# An antibody Fv against a RelE/ParE family toxin

A single glutamine stood out in this binding site, a polar residue on a helix of the target with antibody phenylalanines gathered around it. The target was a type II toxin-antitoxin system RelE/ParE family toxin from a Saprospiraceae bacterium, and the binder was an antibody Fv. All structures and binding effects described here were predicted by computation, and none was measured.

Target sequence: MEIRFAKTATFDLNNILEYHSNEWGEKAAVKFQSKLEHLMNLISSNSYLGVLENSWNRIYGILLIKNVRVYYRIRDEKLIIPALKTESLTKIPYTKASIKIKI

Starting design: VH: QVQLVQSGAEVKKPGSSVKVSCKSSGGSLFFSTISWVRQAPGQGLDWMGGINLFFGRTAYAQKFQGRVTISADIFSNTAYMELNSLTSEDTAVYFCARLSFGLTGEPSEVWGQGTTVTVSS VL: QSALTQPPAVSGTPGQRVTISCSGSDSNIGSLDVNWYQQFPGTAPKLLIYSNKPASSVVPDRFSGSKSGTSASLAISGLQSEDEAEYYCAASDYVKAISVFGGGTQLTVL

A model of the two together, with the target as the first chain:
């Protein structure tokens, strides 16, 4: 199944990573990446693992890690991610620090 | 089972550009680091640069800075490397490599078959 | 030329333990993990050692990596004829925010 992140979901992801930039090292950031990839693969195999959050748009929600929820829908054999949400993002300190990842 | 398939061999004239593609099957490029490495005939491995879309990072080796552009398209699941202002010293096999990690931190690194680029007048 | 220096050649006999050295600096090997790659003629490199340990279960346990200060070493115990290959060390450099390969070491099994 093809996985597609909406532009809004990419912005949500960047905000989550920026929010954690002062507390997460490289290992924690890579683990977060690996968990998200694993969850996407699980949903691709079992599309209804999440809880139906919006019946009109067939949007499901599922917990990724503490305080981070992934929203998804299935359309035309594509897994579409419109959002990732967290309760703590409304209180993000303004920082420009980014997580350093080896390339 | 992740596989990387690169575009075919190219023969280029000095001063021109080349764009090599690297298509990933069996895994999304969004969750991995794609590196570009070249090897001139009889020479060692020369790291050119890399990209990680998940973390929004791109890096280039100093010797290629200004001449190389690395990009990726998650919809086609394809990474690209473009090298400009070619000289005969750019004659090499160009590899892409994909690095990702499992839940317990185990690495998985897959390499493309290589793309031969020959620069001759 | 390369920020990581390797001897150009190393040899050994079957059953021997051989080591391949890799010298760097504080901003790469001194601070970060070292990886090792194996390359046979006409093929792409393969990640052999990640963070001083075999990268996967298919890599024999007789391959190991270590580092001390700004130097790293690949050790191959119980040397076999199929171990004849080119070996590269690799590390990231946190000051330059890049990765780099060593110059390569040809291992010959006599």
């Amino acid at each position: 199944m093809e996985i597609r992140f909406a532009k809004t979901a990419t912005f949500d992801l960047n905000n989550i990573l920026e929010y954690h930039s002062n507390e997460w090292g490289e290992k924690a950031a890579v683990k977060f990446q690996s968990k998200l990839e694993h969850l996407m693969n699980l949903i691709s195999s079992n599309s209804y693992l999440g809880v139906l959050e919006n019946s009109w748009n067939r949007i499901y929600g599922i917990l990724l890690i503490k305080n981070v929820r992934v929203y998804y829908r299935i359309r035309d054999e594509k897994l579409i991610i419109p959002a990732l949400k967290t309760e703590s993002l409304t209180k993000i300190p303004y920082t420009k620090a980014s997580i350093k990842i080896k390339i | 089972q992740v596989q990387l398939v690169q575009s075919g061999a190219e023969v280029k004239k000095p001063g021109s550009s080349v764009k090599v593609s690297c298509k990933s099957s069996g895994g999304s490029l969004f969750f991995s680091t794609i590196s570009w490495v070249r090897q001139a005939p009889g020479q060692g491995l020369d790291w050119m640069g890399g990209i990680n879309l998940f973390f929004g990072r791109t890096a280039y080796a100093q010797k290629f800075q200004g001449r190389v552009t690395i990009s990726a398209d998650i919809f086609s699941n394809t990474a690209y490397m473009e090298l400009n202002s070619l000289t005969s010293e750019d004659t090499a096999v160009y590899f892409c490599a994909r690095l990702s990690f499992g839940l317990t931190g185990e690495p998985s690194e897959v390499w493309g078959q290589g793309t031969t680029v020959t620069v001759s007048s | 030329q390369s920020a990581l220096t390797q001897p150009p050649a190393v040899s050994g006999t079957p059953g021997q333990r051989v080591t391949i050295s890799c010298s760097g600096s504080d901003s790469n090997i001194g601070s970060l993990d070292v990886n090792w790659y194996q390359q046979f003629p006409g093929t792409a490199p393969k990640l052999l050692i990640y963070s001083n340990k075999p990268a996967s279960s298919v890599v024999p346990d007789r391959f190991s990596g270590s580092k001390s200060g700004t130097s790293a070493s690949l050790a191959i115990s119980g040397l076999q004829s199929e171990d004849e290959a080119e070996y590269y060390c690799a590390a990231s450099d946190y000051v330059k925010a890049i990765s780099v390969f060593g110059g390569g070491t040809q291992l010959t099994v006599l």

Antibody residues are marked HC (heavy chain) or LC (light chain), and unmarked residues belong to the target. Numbering is sequential along each chain, without an antibody numbering scheme.

In the starting model, that glutamine, Gln33, met HC Phe31, HC Phe54 and HC Phe55. Together with HC Phe30, these rings covered a hydrophobic surface that included Phe5, Leu13, Leu17, Phe32 and Leu36. The third heavy-chain complementarity-determining region (CDR-H3) lay against Val30, Ser34, Lys35 and His38, while both chains touched the end of the target, from Ile101 to Ile103. Each candidate was made from the best design so far and compared with it.

## HC Gly102 to Tyr

Mutating HC Gly102 to Tyr was predicted to impair binding, and the glycine stayed. This CDR-H3 residue had only grazed Ser34. The candidate could not be placed reliably on the target, so the tyrosine's contacts were unknown. A large ring may have crowded the helix, or the loop may have needed the backbone freedom of glycine.

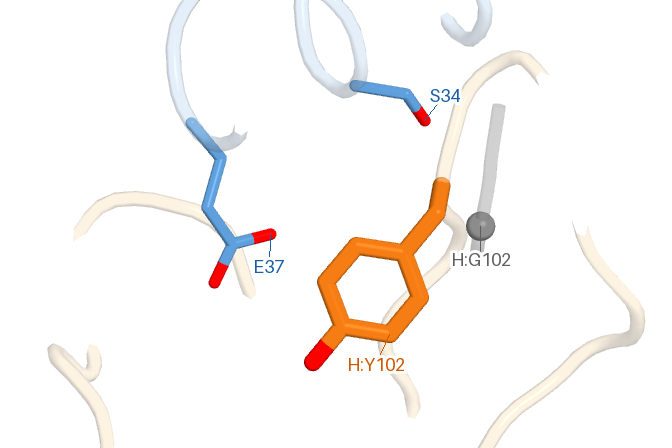
HC Gly102 to Tyr near Ser34 and Glu37, overlaid on the earlier pose, with the old side chain gray, the new one orange and target residues blue. Each close-up shows one of several predicted models, with close polar atoms joined by dashes; some don't hold up in repeat predictions, and the text doesn't count them.

## HC Phe54 to Ala and HC Arg57 to Lys

The candidate combining HC Phe54 to Ala with HC Arg57 to Lys was a poorer predicted binder and was dropped. In CDR-H2, the phenylalanine had nestled among Leu13, Leu17, Phe32, Gln33 and Leu36, while the arginine had hydrogen-bonded to the Ile101 backbone and rested against Ile103. Alanine leaves most of a ring's space empty, and lysine keeps arginine's charge but not its hydrogen-bonding geometry. No dependable model of the complex emerged, and either mutation could have been responsible.

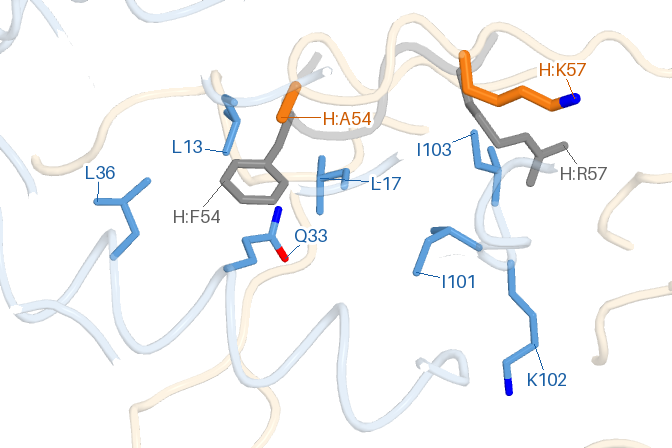
HC Phe54 to Ala and HC Arg57 to Lys, overlaid on the earlier pose, with Leu13, Leu17, Gln33, Leu36 and Ile101 to Ile103.

## HC Thr58 to Pro

The calculation disfavored HC Thr58 to Pro, so it was not kept. The threonine had made only marginal contact with Ile103, and the candidate's binding mode was uncertain. So faint a contact explained little. Proline restricts the backbone and removes an amide hydrogen, which may have distorted this edge of CDR-H2.

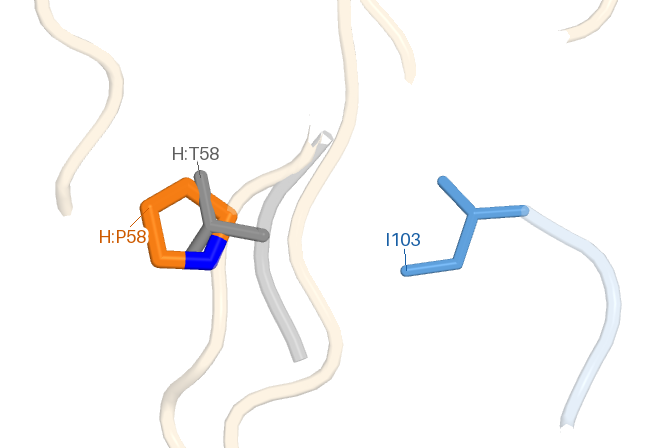
HC Thr58 to Pro beside Ile103, overlaid on the earlier pose.

## HC Phe54 to Asp and LC Leu32 to Ile

Changing HC Phe54 to Asp together with LC Leu32 to Ile was expected to reduce affinity, and neither mutation was retained. The leucine, in CDR-L1, had leaned against Lys102, and the phenylalanine had occupied the hydrophobic patch around Leu13, Leu17 and Leu36. The new arrangement could not be modelled with confidence. Burying a carboxylate among leucines is costly, which made the aspartate the likelier cause, although the two mutations were not separated.

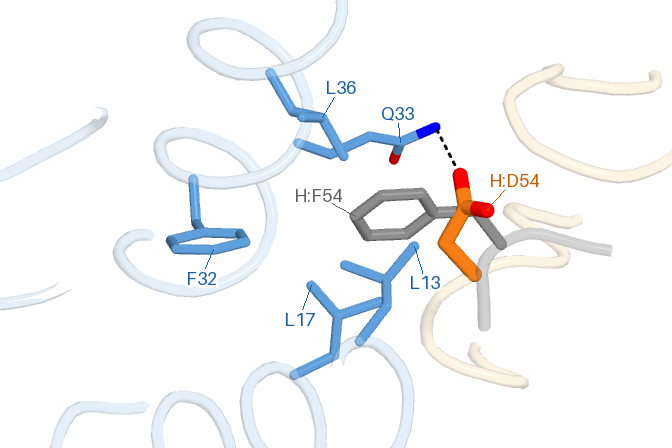
HC Phe54 to Asp with Leu13, Leu17, Phe32, Gln33 and Leu36.

## HC Gly56 to Arg

HC Gly56 to Arg was predicted to improve binding, and this candidate became the best design so far. The glycine had no lasting contact with the target, whereas the arginine reached from CDR-H2 to lie against Asn14. A long side chain with a polar tip suits such a residue at the rim of a hydrophobic patch. The gain plausibly came from extending the interface without giving up an existing side chain.

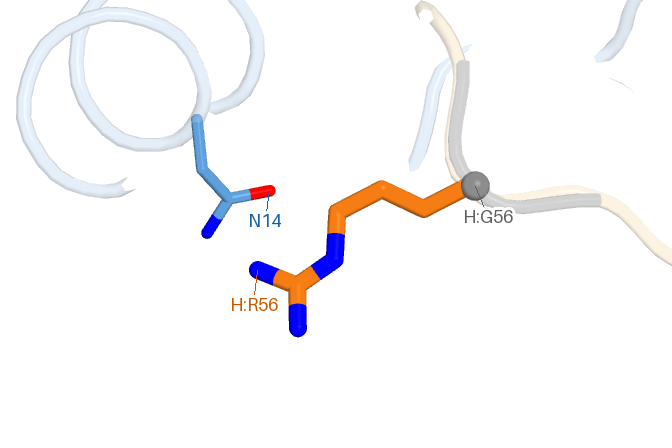
HC Gly56 to Arg beside Asn14.

## LC Asp33 to Asn

With LC Asp33 mutated to Asn, the candidate underperformed badly in silico and was discarded. The aspartate, in CDR-L1, had only brushed Lys102, and no trustworthy pose was found for the asparagine. The two side chains are nearly the same size, so lost charge or altered hydrogen bonding within the antibody may have mattered. The visible contact was too weak to explain so large an effect.

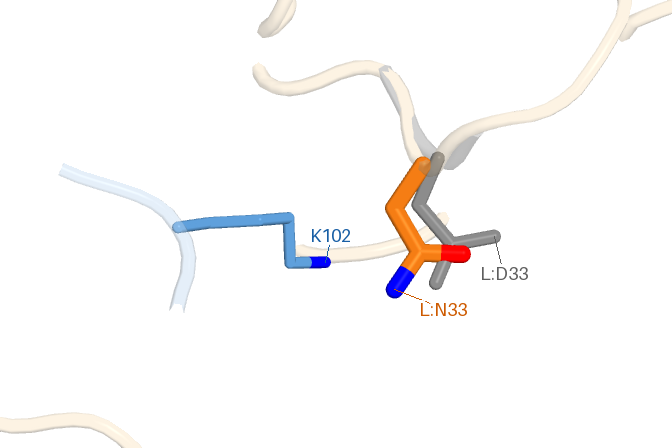
LC Asp33 to Asn near Lys102, overlaid on the earlier pose.

## HC Thr104 to Gly

Replacing HC Thr104 with Gly left predicted binding about the same, and the best design so far stood. Neither residue made a persistent contact with the target, so this CDR-H3 side chain appeared dispensable.

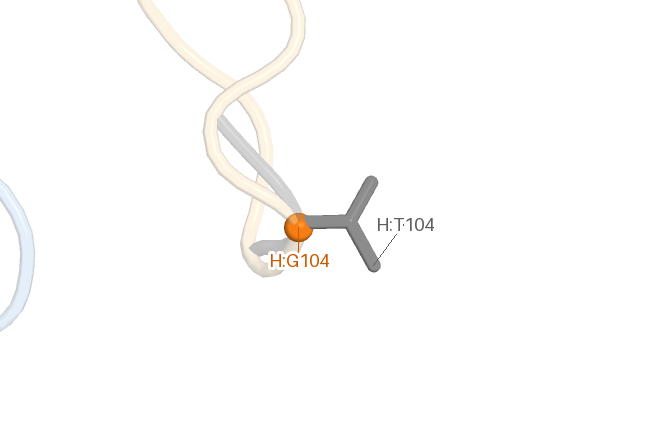
HC Thr104 to Gly, with no target residue close enough to be drawn.

## HC Thr33 to Arg and HC Thr104 to Gly

The pairing of HC Thr33 to Arg with HC Thr104 to Gly was favored by the calculation, and both mutations were carried forward. In CDR-H1, the threonine had rested against Ile103. The arginine instead formed a salt bridge with Glu26 and a hydrogen bond to the Lys102 backbone, linking a helix of the target with its tail. HC Gly104 still made no steady contact, and elsewhere HC Asn52 parted from Ile101 and HC Arg57 from Ile103.

Because the glycine mutation had been neutral alone, the arginine probably supplied the benefit, with its new polar interactions outweighing the lost packing.

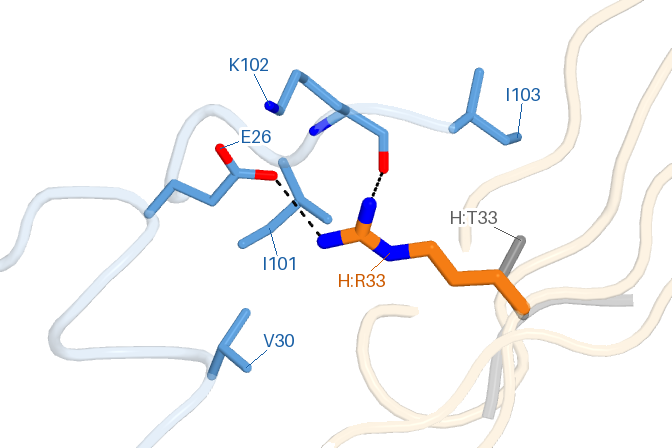
HC Thr33 to Arg with Glu26, Val30, Ile101, Lys102 and Ile103.

## HC Phe31 to Trp

Mutation of HC Phe31 to Trp gave a poorer predicted binder, and the phenylalanine was kept. That CDR-H1 ring had contacted Phe5, Leu36, Glu37 and Met40, with a backbone hydrogen bond to Gln33. Tryptophan preserved all of these except the contact with Phe5.

The disturbance spread, however. HC Phe30 lost Leu13, HC Phe55 lost Gln33, and HC Arg33 lost its hydrogen bond to Lys102. New hydrogen bonds from HC Asn52 to the Lys102 backbone and from the HC Gly102 backbone to Ser34 apparently did not compensate. The larger ring seemed to fit only at its neighbors' expense.

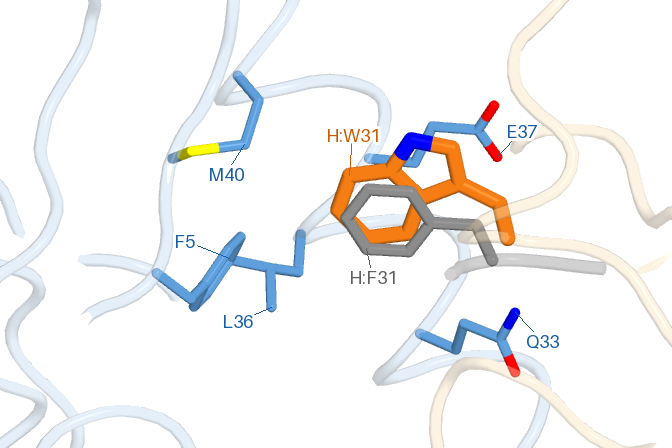
HC Phe31 to Trp with Phe5, Gln33, Leu36, Glu37 and Met40.

## HC Phe31 to Leu

HC Phe31 to Leu was expected to reduce affinity sharply and was rejected. The candidate had no well-defined pose, leaving it unclear whether leucine could still reach Leu36 or Met40. Leucine is hydrophobic but lacks a broad, flat face. Together with the tryptophan result, this suggested that the position needed an aromatic ring of about phenylalanine's size.

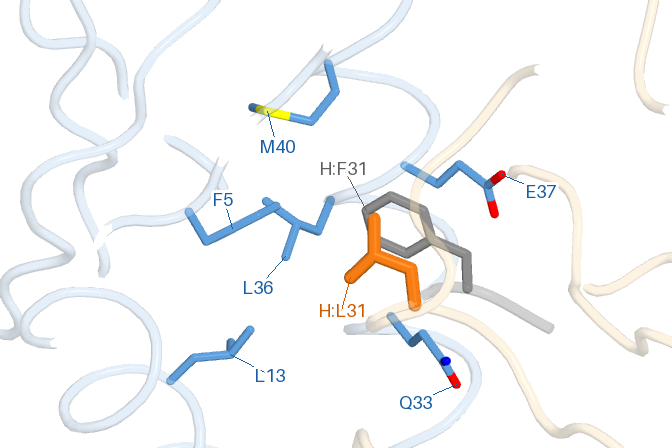
HC Phe31 to Leu with Phe5, Leu13, Gln33, Leu36, Glu37 and Met40.

## HC Arg33 to Asn

The HC Arg33 to Asn candidate underperformed in silico, so the arginine remained. Asparagine kept the hydrogen bond to the Lys102 backbone, and HC Arg57 regained its contact with Ile103, but the salt bridge to Glu26 was gone. Since threonine had also lacked that bridge, length and positive charge appeared to be what this position rewarded in this pose.

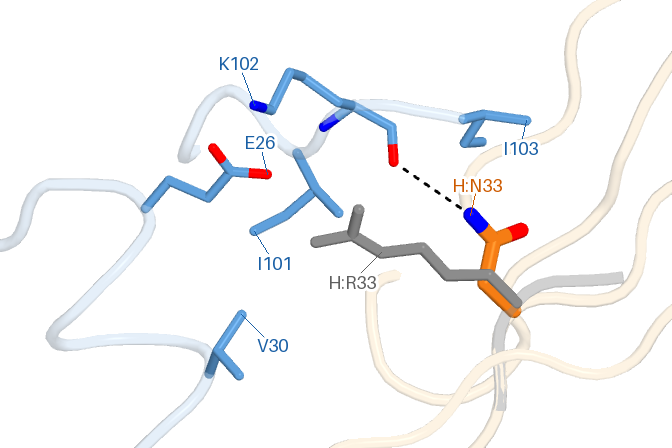
HC Arg33 to Asn with Glu26, Val30, Ile101, Lys102 and Ile103.

## LC Ser99 to Gln

LC Ser99 to Gln made no appreciable difference to predicted binding and was not adopted. The serine, in CDR-L3, had hydrogen-bonded to the backbone of Ile103, which the glutamine only skimmed. A hydrogen bond at the end of a chain, where water can readily substitute, may have been worth little.

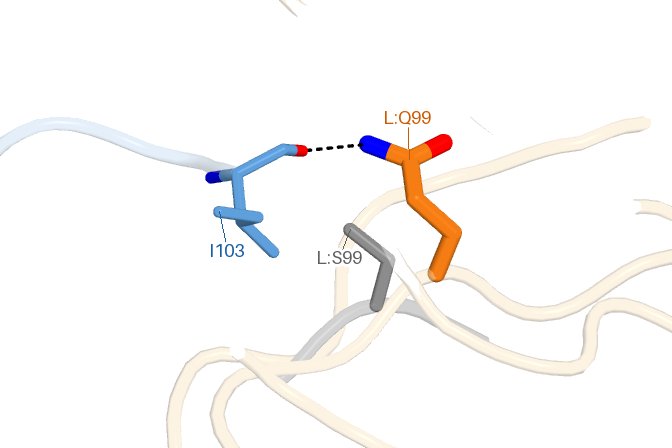
LC Ser99 to Gln beside Ile103.

## LC Leu32 to Arg

Mutating LC Leu32 to Arg was expected to enhance affinity, and the candidate took over as the best design so far. By this stage the leucine had no steady contact with the target, and the arginine made none either. Instead, the binding pose shifted. LC Tyr94 came to lie against Val30 and to hydrogen-bond with Gln33, while LC Asp33 moved close to the like-charged Glu26. HC Phe31 lost its contact with Phe5 and its hydrogen bond to Gln33, and the salt bridge between HC Arg33 and Glu26 disappeared.

Any benefit was apparently indirect. The added positive charge may have eased the approach of the two carboxylates, but the contacts did not establish a cause.

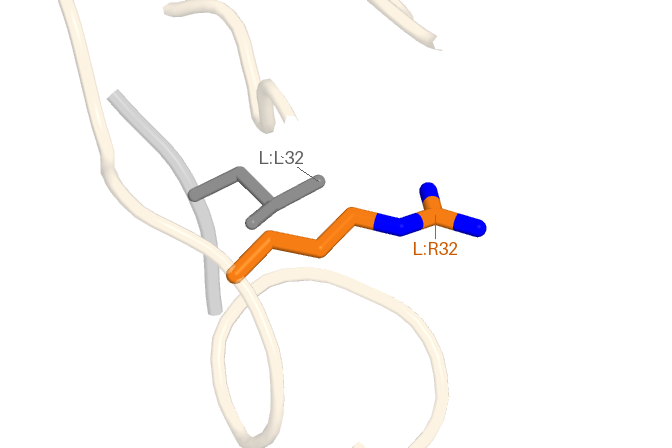
LC Leu32 to Arg, with no target residue near enough to be shown.

## LC Tyr94 to Trp

LC Tyr94 to Trp was disfavored by the calculation and set aside. In CDR-L3, the tyrosine had lain against Val30 and Gln33 and hydrogen-bonded to the latter. Tryptophan kept the packing but exchanged that bond for a backbone hydrogen bond with Glu26, while HC Phe31 recovered its backbone bond to Gln33. Tyrosine's combination of a ring and a hydroxyl seemed the closer match for adjacent nonpolar and amide side chains.

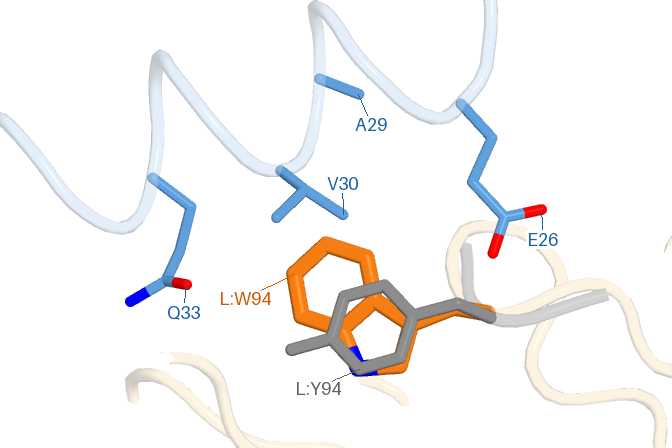
LC Tyr94 to Trp with Glu26, Ala29, Val30 and Gln33.

## HC Phe54 to Leu

The mutation HC Phe54 to Leu was predicted to impair binding severely, and it was not retained. Leucine kept Leu13 and Gln33 and picked up Phe5, but lost Leu17, Phe32 and Leu36. As the pose moved, HC Phe55 left Ala29 and Gln33, and LC Tyr94 left Val30. HC Phe31 gained Ile3, Met40 and a backbone hydrogen bond to Gln33, evidently too little in exchange.

This candidate isolated the position that the alanine and aspartate candidates had changed only in combination. Hydrophobicity alone seemed insufficient, and the full ring was probably needed to span the patch.

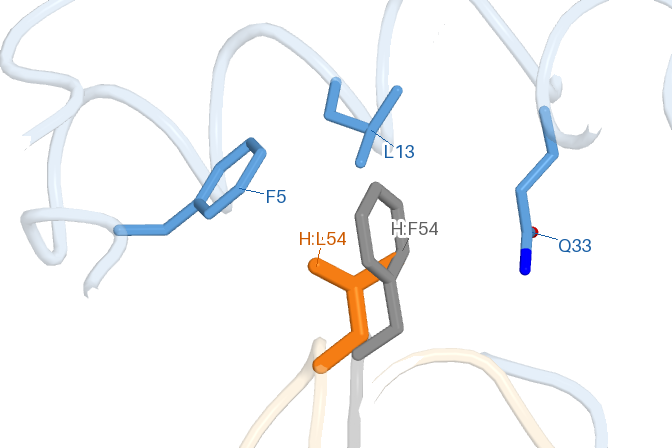
HC Phe54 to Leu with Phe5, Leu13 and Gln33, the earlier binder overlaid on the new pose.

## HC Ser28 to Asn and HC Phe55 to Tyr

Combining HC Ser28 to Asn with HC Phe55 to Tyr produced a much poorer predicted binder, and both mutations were dropped. The CDR-H1 serine had been in faint contact with Ile101, and the asparagine was similarly loose against Ile3 and Glu37. The CDR-H2 tyrosine kept the phenylalanine's contacts with Leu17 and Ala29, traded Gln33 for Ile101, and hydrogen-bonded to the Ala29 backbone.

The pose changed as well. HC Arg33 regained Glu26 and touched Ile103, HC Phe31 bonded to Gln33 again, and LC Asp33 drew away from Glu26. However, LC Tyr94 lost both Val30 and its hydrogen bond to Gln33. Accommodating the new hydroxyl may have displaced the antibody, but the asparagine could not be excluded as a cause.

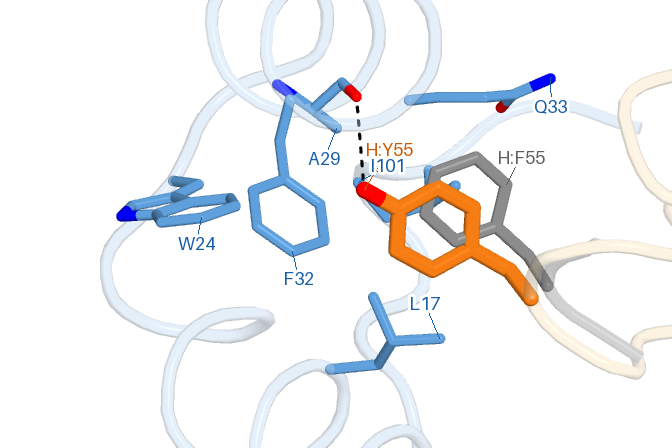
HC Phe55 to Tyr with Leu17, Trp24, Ala29, Phe32, Gln33 and Ile101.

## HC Phe55 to Leu

With HC Phe55 changed to Leu, affinity was expected to fall steeply, and the phenylalanine stayed. Leucine held on to Leu17 but abandoned Ala29 and Gln33 for Leu13 and Asn14, forming a backbone hydrogen bond with the latter. In the altered pose, HC Phe54 lost Phe32 and Leu36, and LC Tyr94 lost Val30. This apparently outweighed the new contacts of HC Phe31 with Gln33 and Met40, and of HC Arg56 with the Phe5 backbone. The two adjacent phenylalanines seemed to work as a unit, since shrinking either one unseated the other.

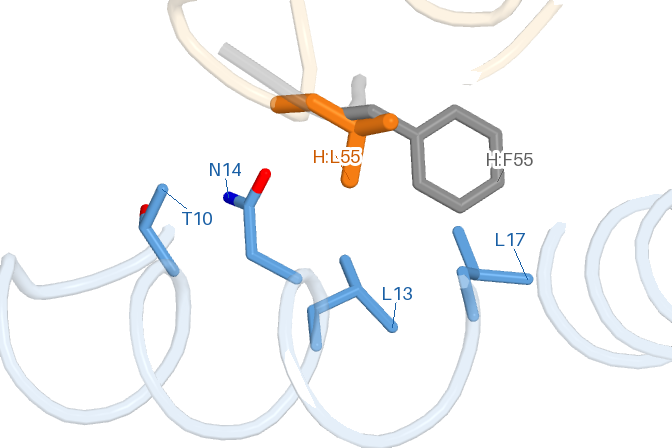
HC Phe55 to Leu with Thr10, Leu13, Asn14 and Leu17, the earlier binder overlaid on the new pose.

## LC Tyr50 to Glu

The LC Tyr50 to Glu candidate underperformed by a wide margin in silico and was not kept. This framework tyrosine had hydrogen-bonded to Glu26, whereas the glutamate made no stable contact. LC Asp33 moved away from Glu26, HC Phe31 regained its backbone bond to Gln33, and HC Phe75 touched Arg4. Replacing a hydrogen-bond donor with a carboxylate probably turned attraction to Glu26 into repulsion.

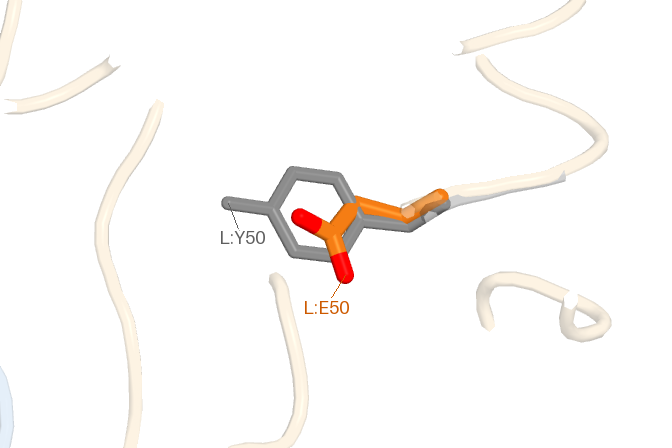
LC Tyr50 to Glu, the earlier binder overlaid on the new pose, with no target residue close enough to be drawn.

## The final design

The best design overall carried HC Thr33 to Arg, HC Gly56 to Arg, HC Thr104 to Gly and LC Leu32 to Arg. It was a far better predicted binder than the starting design, and its interface was modelled with confidence.

Final design: VH: QVQLVQSGAEVKKPGSSVKVSCKSSGGSLFFSRISWVRQAPGQGLDWMGGINLFFRRTAYAQKFQGRVTISADIFSNTAYMELNSLTSEDTAVYFCARLSFGLGGEPSEVWGQGTTVTVSS VL: QSALTQPPAVSGTPGQRVTISCSGSDSNIGSRDVNWYQQFPGTAPKLLIYSNKPASSVVPDRFSGSKSGTSASLAISGLQSEDEAEYYCAASDYVKAISVFGGGTQLTVL

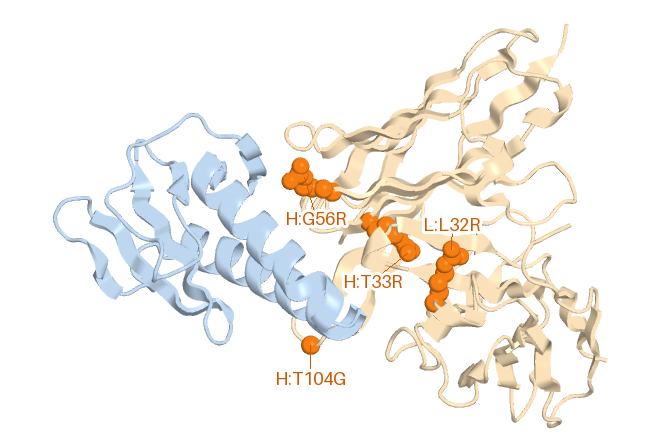
The final complex, with the target pale blue, the antibody pale orange and side chains differing from the start as orange spheres.

## What this target asked of a binder

The predictions favored phenylalanine on the hydrophobic surface around Gln33. HC Phe54 spanned Leu13, Leu17, Phe32, Gln33 and Leu36, HC Phe55 covered Leu17, Ala29 and Gln33, and HC Phe31 met Leu36, Glu37 and Ile101. HC Phe30, HC Phe101 and HC Leu103 added further packing, but were never varied.

Around this core, the calculations preferred side chains able to donate hydrogen bonds: HC Arg56 at Asn14, LC Tyr94 at Gln33 and LC Tyr50 at Glu26. HC Arg33 and LC Arg32 were also favored, although neither held a steady target contact in the final model. HC Thr104 and LC Ser99 each tolerated the replacement tried.

The predictions argued against leucine in place of HC Phe31, HC Phe54 or HC Phe55, tryptophan in place of HC Phe31 or LC Tyr94, and a new carboxylate facing Glu26. They also favored leaving HC Gly102, HC Thr58 and LC Asp33 alone, despite their sparse contacts. Overall, they pointed to a closely fitted aromatic core, left intact, with long basic or hydroxyl-bearing side chains at its polar rim.